Nanobody variants against a Cohaesibacter CerR family protein

The target is a CerR family C-terminal domain-containing protein from Cohaesibacter.

Target sequence, possibly a single domain: MAQSRADTTKENLIRAAFFLFAERGFEATSTREIAQRAKTNIASINYHFGGKAGLRLACAETIVARLDRLRGHPEAISLPPSLDAPQTRFEASMLRQAIIVLSIEEADTIMRFMIREAHAKGAVFEHIYAHFFNPTFLLFYQLFLEATGREDDDADREELKVAIFSLISILAYFRIGEPVILKHQNWPAYGPEQTGIILRVMQGNIRSIIDNYRRKT

Starting nanobody, numbered sequentially rather than by an antibody scheme: EVKLVESGGGLVQPGGSLRLSCAASGRNFFPIIMGWYRQTPGKQRDLVAGILSDGRADYGDSVKGRFTISRDNTKNTVYLQMNSLKPEDTAVYYCAALILSLDSPVVTVYWGQGTQVTVSS

The predicted pose of the binder on its target:
Amino acid sequence: MAQSRADTTKENLIRAAFFLFAERGFEATSTREIAQRAKTNIASINYHFGGKAGLRLACAETIVARLDRLRGHPEAISLPPSLDAPQTRFEASMLRQAIIVLSIEEADTIMRFMIREAHAKGAVFEHIYAHFFNPTFLLFYQLFLEATGREDDDADREELKVAIFSLISILAYFRIGEPVILKHQNWPAYGPEQTGIILRVMQGNIRSIIDNYRRKT
Amino acid sequence: EVKLVESGGGLVQPGGSLRLSCAASGRNFFPIIMGWYRQTPGKQRDLVAGILSDGRADYGDSVKGRFTISRDNTKNTVYLQMNSLKPEDTAVYYCAALILSLDSPVVTVYWGQGTQVTVSS
């Protein structure tokens, strides 16, 4: 696949801005720093993105598109008879999300960027929310209702949602708190061995939460 | 890639016992569920038993109390102890596993080749 020099310049600018916005925030990052890190002419930012704010949105769009492709449609996983149970679909989908969080390149930087945008509460956050946070949560919530036999009922609805957030929060902390976890565990990184340990613990947590909320007859 | 290798089938008299085993091998994989299914000619595969990595197990109704599933996580091996065997237990027994790749977010079901269990007087 051939790629234009303009596309390469755009990609270099997005990568550079993404790193700097994640590390220092939008306001503290200058277009000069971005251009220097991207090894491009500073005028390219205005030409391709209409300025620093347009580049900020392009970073968010690129990250969301990448995460959406990785998420795919886990409900389409074909299971053999009797293993095709709602609880298995929820477990597999949550554990798949855990591998994405633990394995993708620059996951810690992505997490930092998204958290900064959430606290900024601007148009970029609204884009990330509409195209990633909300759809991802709704998918897991629907699968959780199926796994527990619960309905979207006002009586339990708020608590059921918090139960999902408890699992998401654990996953997020493995990246937000990565330096702490690596130091406590004396781990060099989240390699396959370390990821396997995390997934085993997560599987138990997921099962415990399903059991805790399973509808009784 | 990931492979499942079954062993332990054979011919046994009614009331007898057999122990099946199935070992998963490969690189960079995480089994979520391992288990056993069985199939008689012309019928669908039926769940015999499934087991999670923490030892929680589930059984098909017809084998509860007679069969026991267990798992050795260090060997990625699942075992099925079959006691008080009946002629209706005669089937091809398949190992099955739902496996995640640790290198990518792929979730796939793997099947063994099957091992014949025959319960006959």

All structures here are predicted, and the binding outcomes are computed from their interfaces, not measured.

Round 1. F30T replaces the binder's CDR1 Phe30, which rests on target helix residues Leu199, Arg200 and Gln203. Predicted affinity decreases. The variant cannot be placed reliably on the target, so its contacts are unknown. Threonine is probably too small to cover this patch.

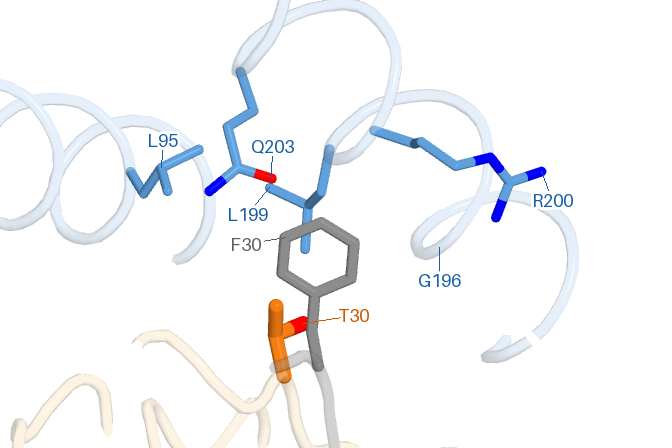
F30T near target Leu199, Arg200 and Gln203, with the old side chain gray, the new one orange and target residues blue. Each close-up shows one of several predicted models, with close polar atoms joined by dashes; some don't hold up in repeat predictions, and the text doesn't count them.

Round 2. F30T/L102Q pairs the same substitution with a change to CDR3 Leu102, which touches target Pro192. The pair ranks far worse than the parent sequence, still the starting design. Again no reliable binding arrangement emerges. The drop exceeds that of F30T alone, suggesting that polar glutamine is a poor replacement for leucine.

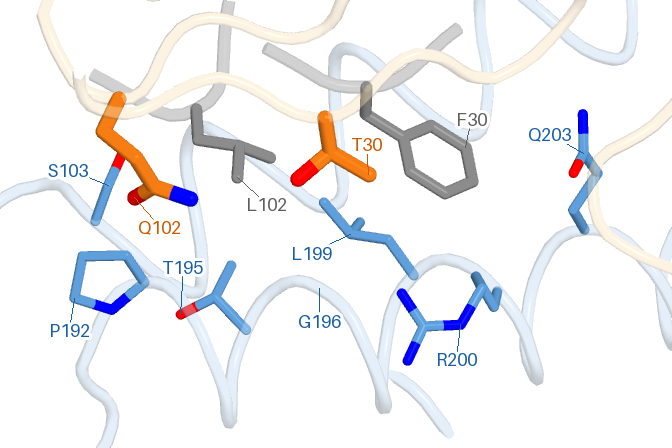
F30T/L102Q with target Pro192, Leu199, Arg200 and Gln203.

Round 3. P105D alters CDR3 Pro105, which lies against target Ile100 and hydrogen-bonds through its backbone to target Arg96. Predicted affinity is probably lower. Aspartate keeps the backbone bond but loses Ile100 and forms no salt bridge with Arg96, so it may bury charge without compensation.

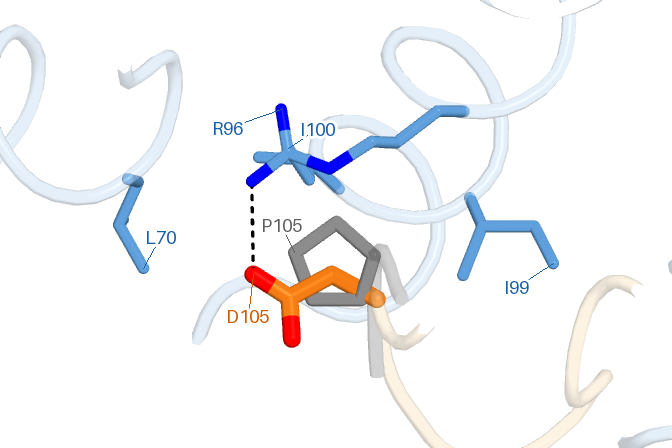
P105D with target Arg96, Ile99 and Ile100.

Round 4. L52D puts an acid in place of CDR2 Leu52, which leans on target Arg207. The variant is predicted to bind worse. Asp52 forms a salt bridge with Arg207, but binder Tyr37, Leu47 and Val107 lose contact with target Pro80, Ser82 and Arg96, respectively. These losses may outweigh the charge pairing.

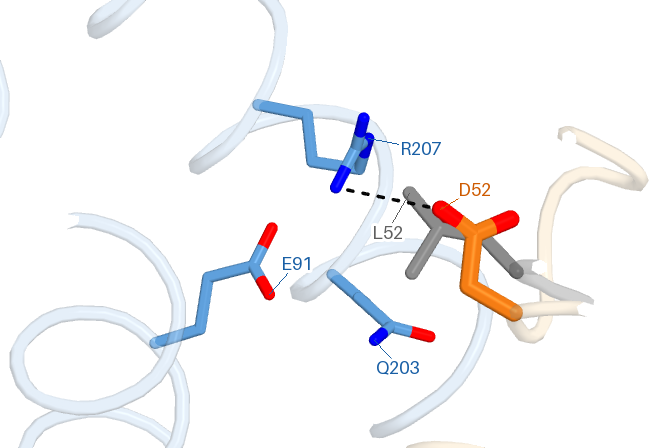
L52D with target Glu91, Gln203 and Arg207.

Round 5. F30Y/L52E/V107Y changes Phe30 on its helical patch, Leu52 beside target Arg207, and CDR3 Val107, which contacts target Ile77 and Arg96. Predicted affinity is lower. Tyr107 adds target Ala92, but Tyr30 only grazes the surface, and Glu52 pairs with Arg207 while approaching the like-charged target Glu91. Looser packing or repulsion could each contribute.

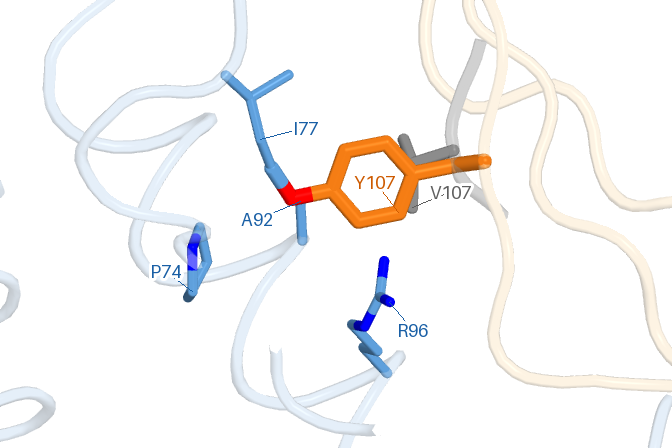
V107Y with target Ile77, Ala92 and Arg96.

Round 6. I33Q/P105F/V109Q replaces CDR1 Ile33, on target Leu83 and Thr88, and CDR3 Pro105 and Val109, on target Ile100 and Pro80, respectively. Predicted affinity increases greatly, and this becomes the parent sequence. Phe105 keeps the backbone bond to target Arg96 and spreads across Arg96, Ile99, Ile100 and Ser103. Gln33 only brushes its former partners, Gln109 retains Pro80, and some contacts elsewhere disappear. An aromatic ring covering a largely nonpolar helix face is the likeliest explanation, although no substitution is isolated.

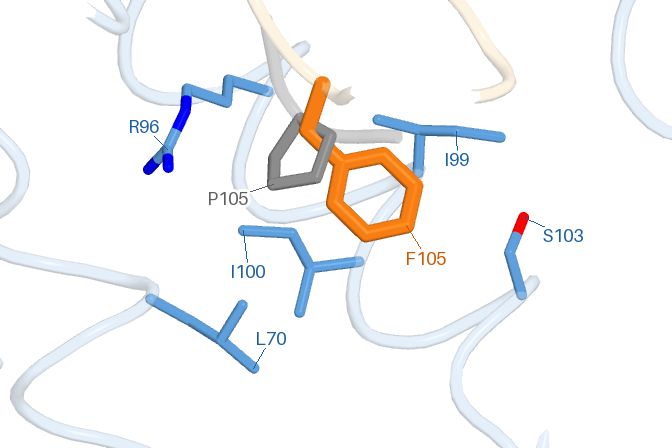
P105F with target Arg96, Ile99, Ile100 and Ser103.

Round 7. F30Y/S53F changes Phe30, still on target Leu199, Arg200 and Gln203, and CDR2 Ser53, in faint contact with Gln203. This variant ranks far worse than the new parent sequence. The nanobody docks differently, with Tyr30 on target Ile99 and Leu199 and Phe53 on target Leu95. The added bulk may not fit the earlier arrangement.

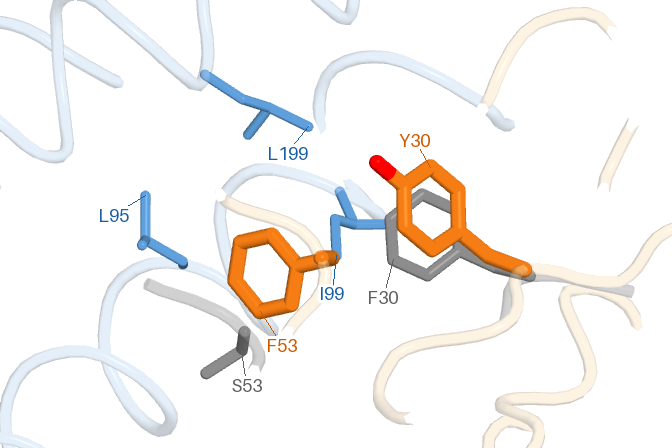
F30Y/S53F with target Leu95, Ile99 and Leu199, the old binder superimposed on the new pose.

Round 8. L102N swaps Leu102, now resting on target Ile99, for a small amide. The substitution is predicted to be harmful. Asn102 still reaches Ile99, while framework Tyr37 loses its packing against target Ser82. As with glutamine earlier, a polar group seems ill suited to this position.

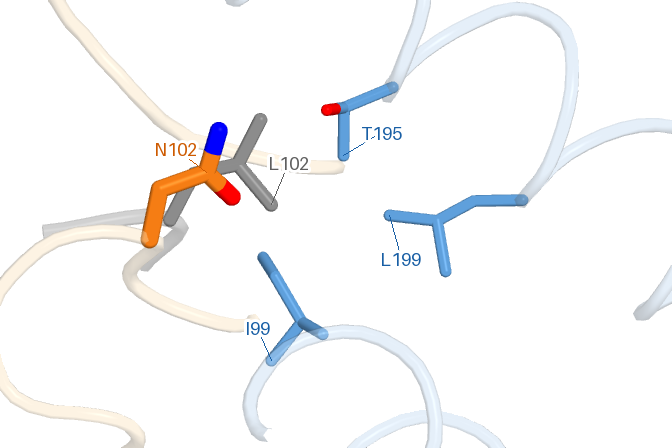
L102N with target Ile99, Thr195 and Leu199.

Round 9. F30L/G55R takes the Phe30 ring off its helical patch and adds a side chain at CDR2 Gly55, which has no stable target contact. Predicted affinity decreases sharply. Leu30 holds target Leu199 and Gln203 but loses Arg200, and Arg55 finds no partner. Binder Tyr37 and Val106 also leave target Ser82 and Ala76. This fits a preference for phenylalanine at 30, though arginine may share the blame.

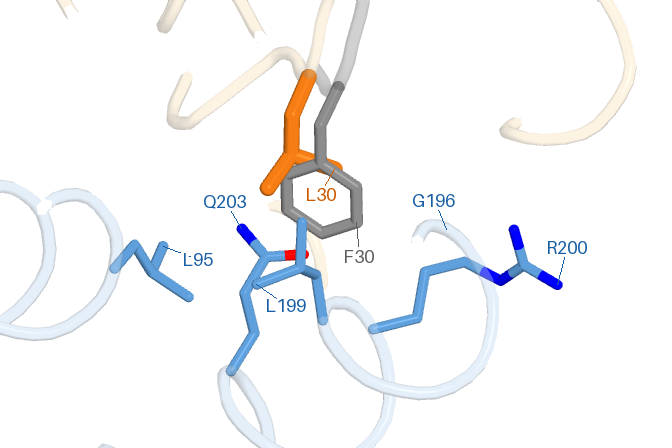
F30L with target Leu199, Arg200 and Gln203.

Round 10. L52D/G55E places acids at Leu52, now only skimming target Arg207, and at the unengaged Gly55. Predicted affinity is essentially unchanged, and the parent sequence stays. Asp52 contacts target Gln203 and forms a salt bridge with Arg207, while Glu55 remains free. Binder Phe30 loses Gln203 and Val106 loses target Ala76. Once more, the salt bridge brings no evident net gain.

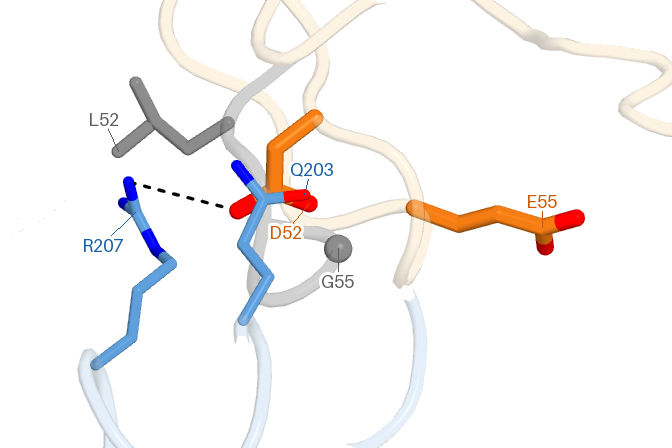
L52D/G55E with target Gln203 and Arg207, the old binder superimposed on the new pose.

Round 11. V106Y enlarges CDR3 Val106, which touches target Ala76. The substitution is predicted to be harmless but offers no advantage and is not kept. Tyr106 contacts the same alanine, and binder Phe30 loses target Gln203. The ring apparently finds little extra surface to cover.

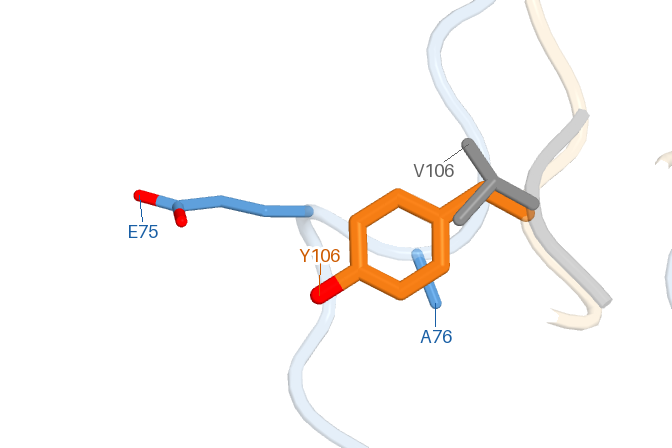
V106Y with target Glu75 and Ala76.

Round 12. L52G removes the Leu52 side chain, which makes only glancing contact with target Arg207. The variant is predicted to bind better and becomes the parent sequence. Gly52 itself hardly meets the target, but binder Gln33 gains a hydrogen bond to Arg207, and binder Asp54 gains packing and a backbone hydrogen bond with target Gln203. Phe30 and Val106 lose some packing. Glycine may let CDR2 settle against the helix in a way that leucine and the acids do not.

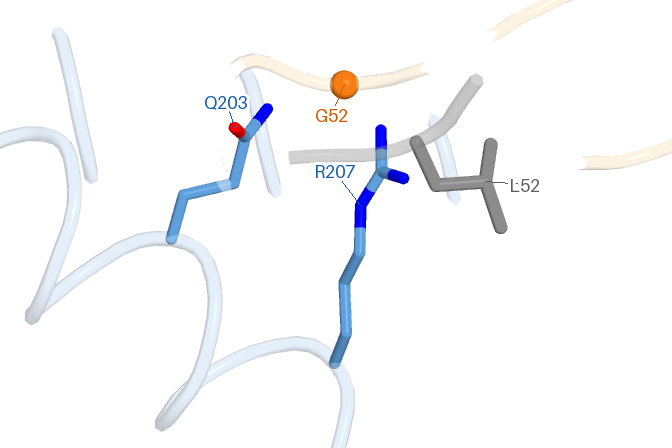
L52G with target Gln203 and Arg207, the old binder superimposed on the new pose.

Round 13. F105P/V106I replaces Phe105, spanning target Arg96, Ile99, Ile100 and Ser103, and Val106, now loosely against target Ala76. Predicted affinity decreases. Pro105 has no lasting contact, although Ile106 reaches target Gly72, His73, Pro74, Ile77 and Arg96. Binder Ile32 also loses target Glu91 and Leu95. The new contacts apparently cannot replace the aromatic packing.

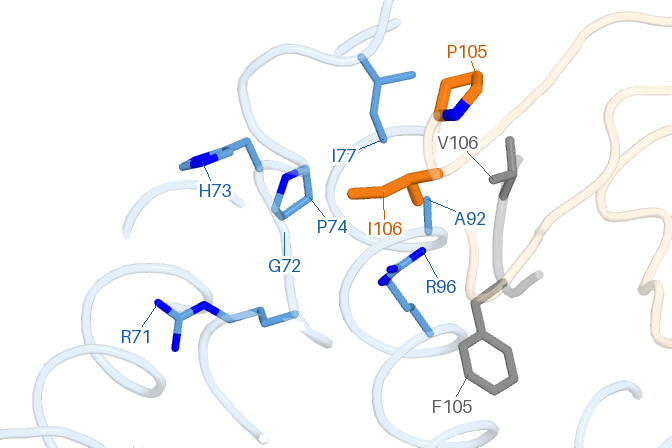
F105P/V106I with target Gly72, His73, Pro74, Ile77 and Arg96.

Round 14. Q33I/L102Y changes Gln33, hydrogen-bonded to target Arg207, and Leu102, on target Ile99. Predicted affinity is higher, and both substitutions enter the parent sequence. Ile33 meets target Leu83, while Tyr102 bridges target Ile99, Pro192, Thr195 and Leu199. Binder Phe105 adds target Leu70, and Ser53 takes over from Asp54 in hydrogen bonding to target Gln203. Tyrosine plausibly fills space between the helices, but the restored isoleucine may also help.

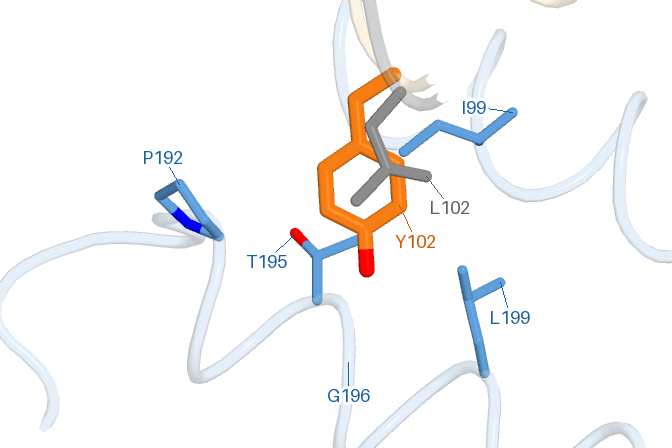
L102Y with target Ile99, Pro192, Thr195 and Leu199.

Round 15. D54E/L98Y/F105M alters CDR2 Asp54, which touches target Gly204 and pairs with Arg207; CDR3 Leu98, on target Leu79 and Leu83; and Phe105, on the patch around target Ile100. The combination ranks far worse. The nanobody shifts, taking Glu54 to target Gln87 and Thr88 and Tyr98 to target Pro80. Met105 keeps the backbone bond to target Arg96 but covers only Ile99 and Ile100. The lost salt bridge and reduced packing are plausible causes that cannot be separated here.

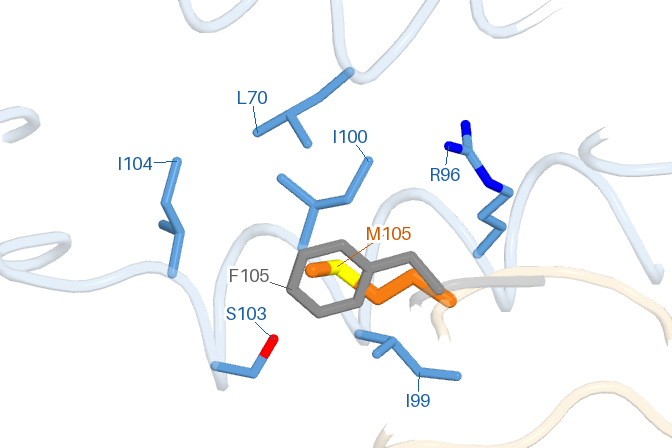
F105M with target Leu70, Arg96, Ile99 and Ile100.

The best design comes from round 14 and differs from the start by L52G/L102Y/P105F/V109Q. It ranks far better than the start, and its interface is predicted with confidence.

Final sequence: EVKLVESGGGLVQPGGSLRLSCAASGRNFFPIIMGWYRQTPGKQRDLVAGIGSDGRADYGDSVKGRFTISRDNTKNTVYLQMNSLKPEDTAVYYCAALILSYDSFVVTQYWGQGTQVTVSS

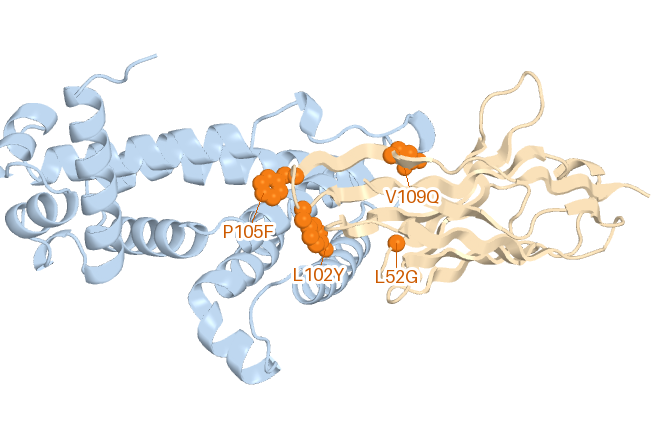
The final complex, with the target pale blue, the binder pale orange and side chains that differ from the start as orange spheres.

The predictions favor aromatic binder side chains on the target's helices: Phe30 on Leu199 and Arg200, Tyr102 between Ile99 and the Pro192 to Leu199 stretch, and Phe105 around Ile100. Support for the last two comes from combined substitutions. Binder Ile32, Ile33, Leu98 and Leu100 extend the nonpolar surface, while the Val107 backbone hydrogen-bonds to target Ala76 and Ser78.

In CDR2, the predictions favor glycine at 52, with polar Ser53, Asp54 and Arg56 engaging the target helix around Gln203 and Arg207. Binder position 106 tolerates tyrosine without benefit. The models disfavor replacing Phe30, putting amides at 102 or removing the ring at 105, and possibly adding bulk at 53. An acid at 52 brings no predicted gain in any variant tried, even though it forms a salt bridge.